Client: The target is a DUF1569 domain-containing protein.

Target sequence: MIKTILDPKLRDETIQRVQQLKSNLIPIWGTMNAYQMLKHCRLFEAWIHGIGEWDYSSSRSTPLQAAEALANITSDDTPLMLFAPSSEILIVTDTEGDFETEKNTWIDYLKRYKSYSNPAFVHDFFGKMTKEQIGILAYKHTDHHLRQFGV

Starting minibinder: MEDPEDRSRFFRFILRMLLASREAMKAEIARLEAELEEAERNGEDSEEAKAQVRYRLEIIRPNLEEVLKKIADHSENKRARLAAFDQ

In silico complex, binder last:
Amino acid sequence: MIKTILDPKLRDETIQRVQQLKSNLIPIWGTMNAYQMLKHCRLFEAWIHGIGEWDYSSSRSTPLQAAEALANITSDDTPLMLFAPSSEILIVTDTEGDFETEKNTWIDYLKRYKSYSNPAFVHDFFGKMTKEQIGILAYKHTDHHLRQFGV
Amino acid sequence: MEDPEDRSRFFRFILRMLLASREAMKAEIARLEAELEEAERNGEDSEEAKAQVRYRLEIIRPNLEEVLKKIADHSENKRARLAAFDQ
Repeated sequence: MIKTILDPKLRDETIQRVQQLKSNLIPIWGTMNAYQMLKHCRLFEAWIHGIGEWDYSSSRSTPLQAAEALANITSDDTPLMLFAPSSEILIVTDTEGDFETEKNTWIDYLKRYKSYSNPAFVHDFFGKMTKEQIGILAYKHTDHHLRQFGV
Repeated sequence: MEDPEDRSRFFRFILRMLLASREAMKAEIARLEAELEEAERNGEDSEEAKAQVRYRLEIIRPNLEEVLKKIADHSENKRARLAAFDQ
């Protein structure tokens, strides 16, 4: 079975991993510090859930690229090492901030997958996605960044 | 029914992502190796700080090898597909 954040057991396990994050952790790869990774992930979840003001009309892919990439990313449990960096709207330049607030907000947004609904959501690369596809992507995105910080 | 040109575009897209990941990991390894060399030469960095750099290299190097393997496999699968098409 393909891992999804919609699975309550896997979601709880993922939240426990997020709870282990400390502000002094060093990334295993990449240039983001722990605060930047938390804020990036919180913004990703806010975007997916529609929390805040989001414009879903932009696209950085052709329909053909989107359809093939979406099928590939949702076909198995392969971790996210094959895809481009995050959308410009998710780039974090702040180098510091309220670590615990970002972590707790991210955890709150992860819990909201219990009753996920945002029919307006359109991914700026993958396009329109089913709830099941969103669940797979959100798990892979979260898992990728948690592994990045050793948790 | 799948369009062969769409599949070719997807293969090229995947290869582009693998190559970008390869270059990013090579650059990170080089940076960490230079950092460790400087720390050992300087003598002022803690053994814990140097151990952390070594640990990051220990994790990243096998991931680079995995990407290199995927690039090689991707190229071989493309050649096999093209050869089968010519049959």

Consultant: Every structure and binding outcome here is a computed prediction, not a measurement.

Client: The first trial is A24G, in the binder's first helix. What happens?

Consultant: It is predicted to improve binding. Alanine has no stable target contact, and glycine only grazes target F83, so the contacts hardly explain the gain. A24G enters the parent sequence, on which subsequent substitutions are made.

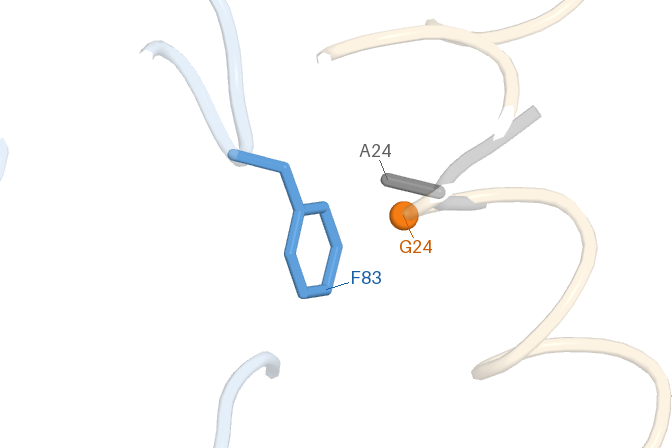
A24G beside target F83, with the old side chain gray, the new one orange and target residues blue. Each close-up shows one of several predicted models, with close polar atoms joined by dashes; a bond that most other predictions lack is treated as absent in the text.

Client: What about E28L, further along that helix?

Consultant: Predicted binding is essentially unchanged. Glutamate touches target F83 and hydrogen-bonds to the backbone of G30. Leucine trades that bond for contact with target W29, while binder F10, I59 and V67 lose contacts. Hydrophobic packing may offset the losses. E28 stays.

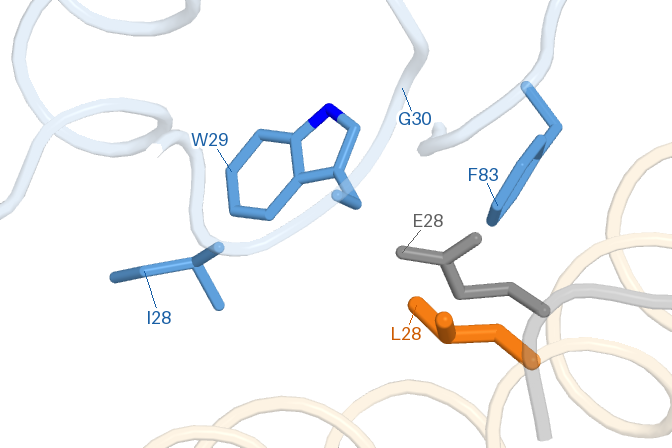
E28L with target I28, W29, G30 and F83.

Client: And F10I, early in the first helix?

Consultant: This design is more likely to bind, by the model. Phenylalanine lies against Q65, E68 and A69 on a target helix; isoleucine meets L64 and E68, and binder F13 now reaches Q65. The smaller hydrophobe may let the helices fit together better. F10I is kept.

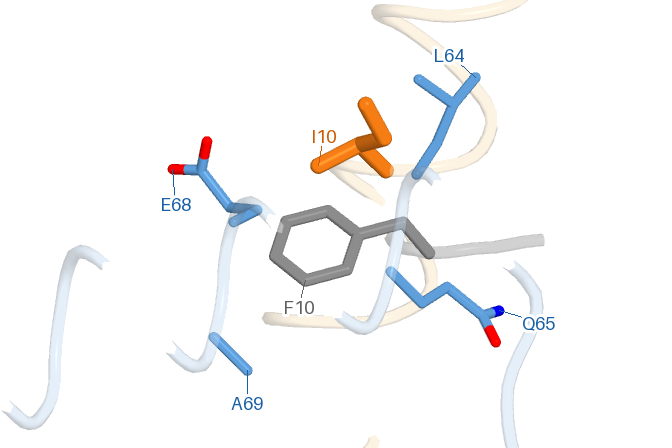
F10I with target L64, Q65, E68 and A69.

Client: What does E28Q do?

Consultant: It leaves predicted binding about the same. Glutamine preserves the bond to target G30 and the contact with F83, and adds W29. The negative charge seems dispensable, but the parent sequence stands.

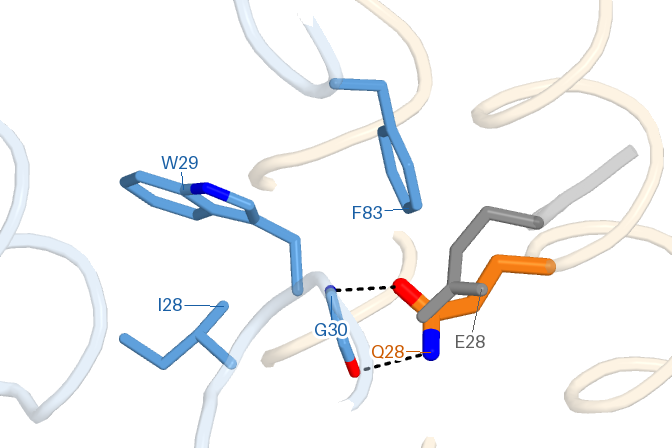
E28Q with target I28, W29, G30 and F83.

Client: Suppose L18R and E28L come together in the first helix?

Consultant: Predicted binding is reduced, and neither is kept. Binder position 18 still touches target M81, while L28 again swaps the G30 bond for W29. A salt bridge also appears between binder R81 and target E68. Since E28L alone is neutral on an earlier parent sequence, the likelier cost is arginine's charge beside nonpolar M81.

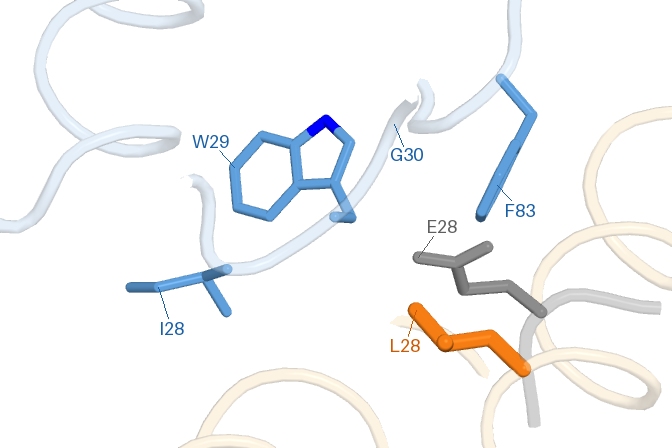
E28L with target I28, W29, G30 and F83.

Client: How does R56P, in the second helix, fare?

Consultant: It is predicted to impair binding. Arginine hydrogen-bonds to the backbone of target P27 and I28. Proline still touches I28 but makes neither bond, and binder E28 loses its bond to target G30. Proline may also distort the helix. R56 stays.

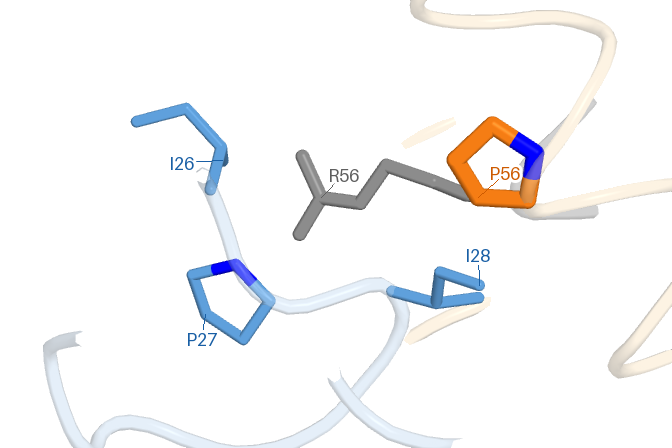
R56P with target I26, P27 and I28.

Client: What about M25V with E28N, both in the first helix?

Consultant: By the model, this variant is less likely to bind. Valine retains methionine's contacts with target L82 and F83; asparagine retains G30 and F83 and adds W29. Elsewhere, binder R56 loses its bond to target I28, and binder V67 leaves target M81. The shorter side chains may shift the fit, though neither can be singled out. Both are dropped.

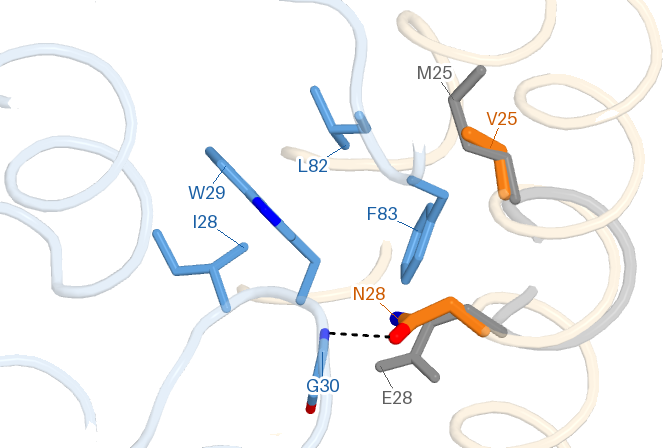
M25V and E28N with target I28, W29, G30, L82 and F83.

Client: And I60L with N63T, in the second helix?

Consultant: The pair reduces predicted binding and is set aside. The positions still touch target W29 and L82, respectively, while binder M17 gains target P85 and binder V67 loses target M81. These shifts offer no clear explanation.

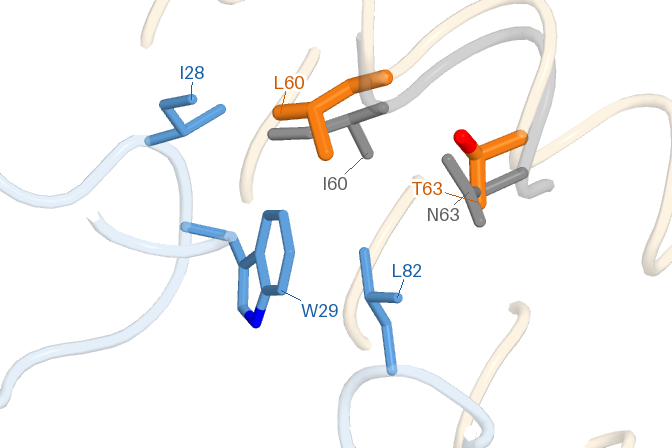
I60L and N63T with target I28, W29 and L82.

Client: What comes of D6Q and A20P in the first helix?

Consultant: Together they are predicted to impair binding. Glutamine loses aspartate's contact with target L64, while proline, like alanine, rests against target P85. The lost contact or proline's strain on the helix could be responsible. Neither is adopted.

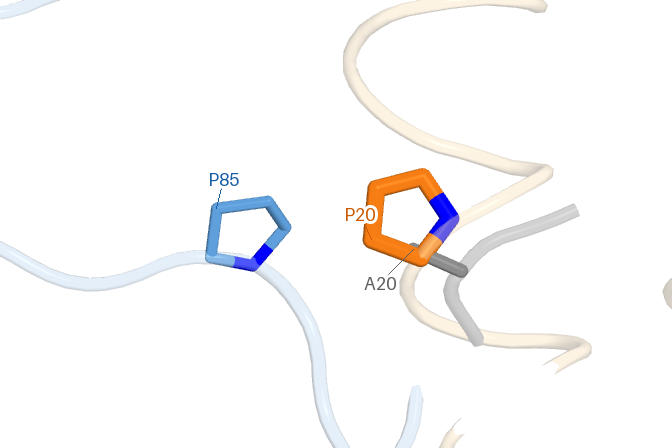
A20P with target P85.

Client: How about S21A with E28N, on the same helix?

Consultant: Predicted binding is greatly reduced, and the binder cannot be placed reliably. In the parent sequence, which stands, S21 touches target M81 and hydrogen-bonds to the backbone of L82. Alanine lacks serine's hydroxyl, a plausible cost, but E28N may contribute too.

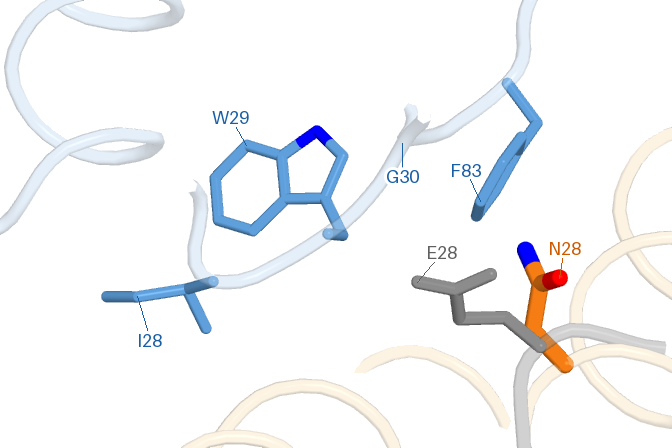
E28N laid onto the parent sequence's pose, with target I28, W29, G30 and F83.

Client: What do M17F and M25Q do there?

Consultant: They are predicted to improve binding. M17 only brushes target M81, whereas phenylalanine settles against P85 and F125, and binder F13 gains target S61. Q25 keeps methionine's contacts with target L82 and F83. An aromatic ring filling a nonpolar patch is a reasonable explanation, although the trial does not separate the substitutions. Both are carried forward.

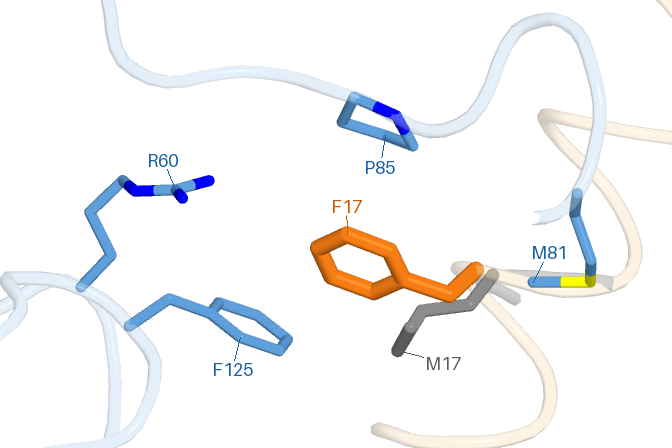
M17F with target R60, M81, P85 and F125.

Client: And I14Q, a helical turn before position 17?

Consultant: Predicted binding is reduced. Isoleucine's packing against target E68 gives way to a hydrogen bond, and binder F13 loses target S61. The bond probably does not repay the lost nonpolar contact, so I14 stays.

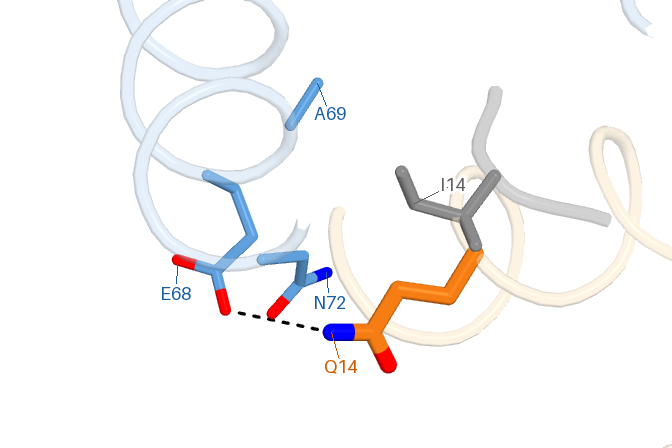
I14Q with target E68, A69 and N72.

Client: What about R9S in the first helix with Q52F in the second?

Consultant: The model makes this design more likely to bind. Arginine only skims target Q65, whereas serine hydrogen-bonds to it. Q52 has no lasting contact, but phenylalanine reaches hydrophobic I26 in a target loop. Either could supply the gain, and both join the parent sequence.

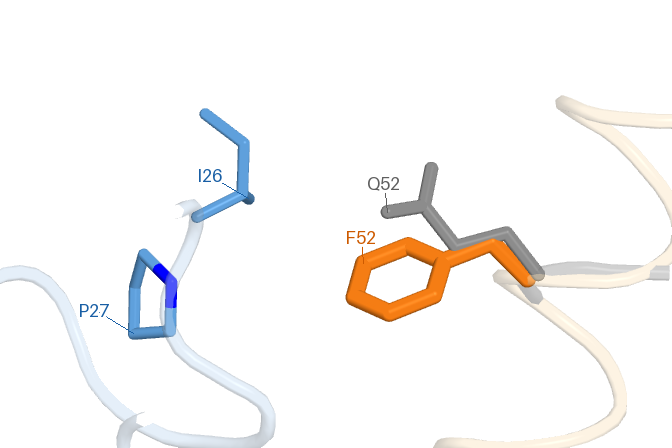
Q52F with target I26 and P27.

Client: How does A20T compare?

Consultant: Predicted binding holds about level. Threonine meets target P85 just as alanine does, suggesting room for a slightly larger side chain but no reward. A20 stays.

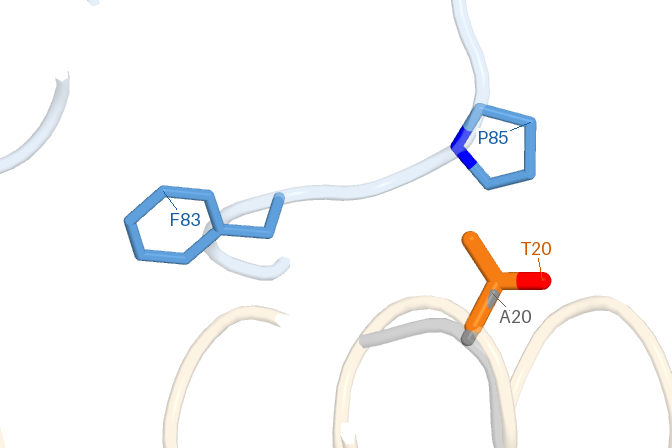
A20T with target F83 and P85.

Client: And I14D together with I60W?

Consultant: That design is far less likely to bind, by the model, and has no dependable pose. In the parent sequence, I14 touches target E68 and A69, and I60 touches target W29 and L82. Aspartate may repel E68, and tryptophan may be too bulky, but their effects cannot be separated. Both isoleucines stay.

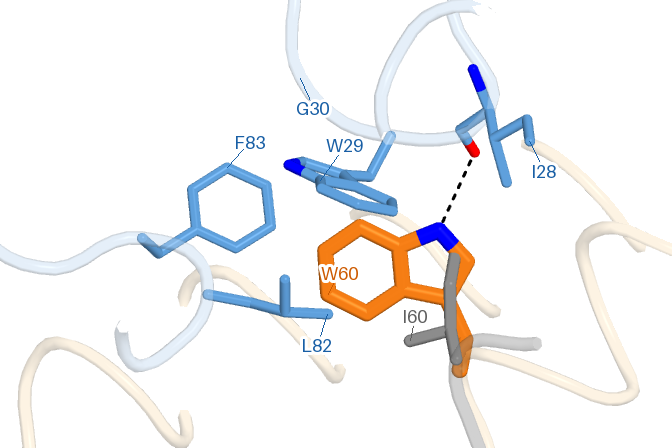
I60W with target I28, W29, G30, L82 and F83.

Client: What does A20P do alone?

Consultant: It is predicted to impair binding severely and is discarded. Contact with target P85 persists, but binder D6 and I10 lose target L64, and binder S9 loses its bond to target Q65. Proline cannot donate a backbone hydrogen bond, so it may bend the helix and displace its early turns.

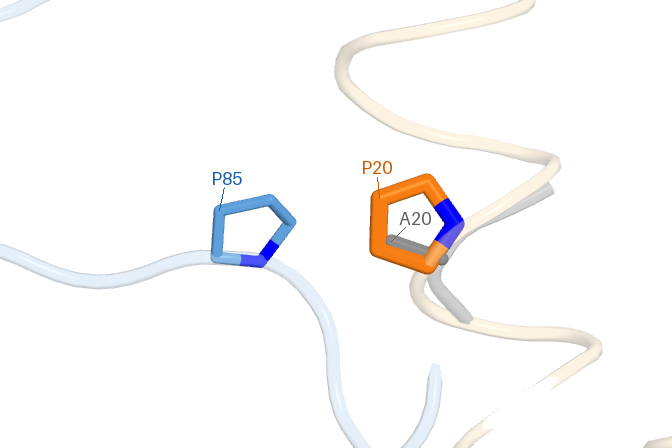
A20P with target P85.

Client: And N63A, in the second helix?

Consultant: Predicted binding is much the same. Alanine still touches target L82, and binder Q25 gains a hydrogen bond to that residue's backbone. Asparagine's amide appears unnecessary, but the substitution is not kept.

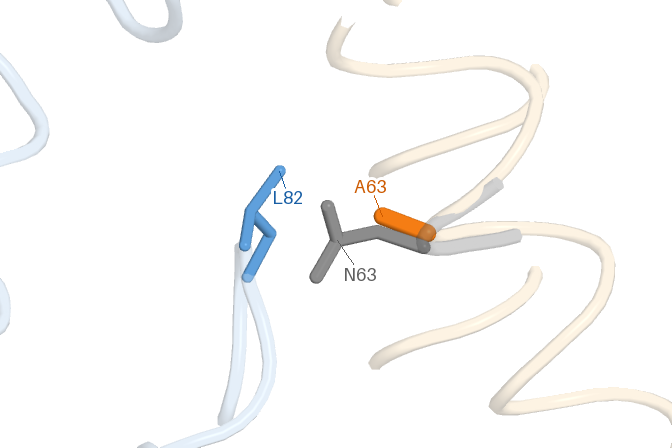
N63A with target L82.

Client: Which design is best overall?

Consultant: The one carrying R9S, F10I, M17F, A24G, M25Q and Q52F, which is far more likely to bind than the start, by the model.

Final sequence: MEDPEDRSSIFRFILRFLLASREGQKAEIARLEAELEEAERNGEDSEEAKAFVRYRLEIIRPNLEEVLKKIADHSENKRARLAAFDQ

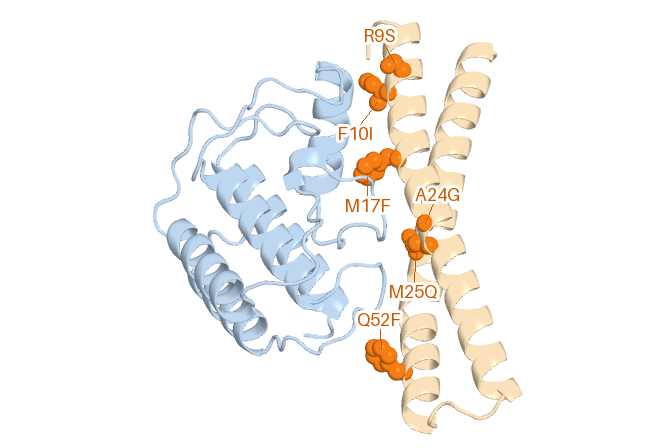
The final complex, with the target pale blue, the binder pale orange and side chains that differ from the start as orange spheres.

Client: What does this target want from a binder?

Consultant: The predictions favor hydrophobic packing supported by hydrogen bonds to the target's loop backbones. On the binder's first helix, that means isoleucines at 10 and 14 against target L64, E68 and A69, leucine at 18 against target M81, a small residue at 20 and glycine at 24. Binder S21 bonds to target L82, while position 28 accepts glutamate, glutamine or leucine.

On the second helix, they favor R56 bonding to target P27 and I28, with I59 and I60 covering target I28, W29 and L82. Paired substitutions also support phenylalanine at 17 against target P85 and F125, alongside glutamine at 25, and phenylalanine at 52 against target I26, alongside serine at 9 bonding to target Q65.

They argue against proline at binder positions 20 and 56, and glutamine at 14. Less certainly, because the evidence comes from pairs, they disfavor aspartate at 14, arginine at 18, a bulky ring at 60 and loss of the hydroxyl at 21.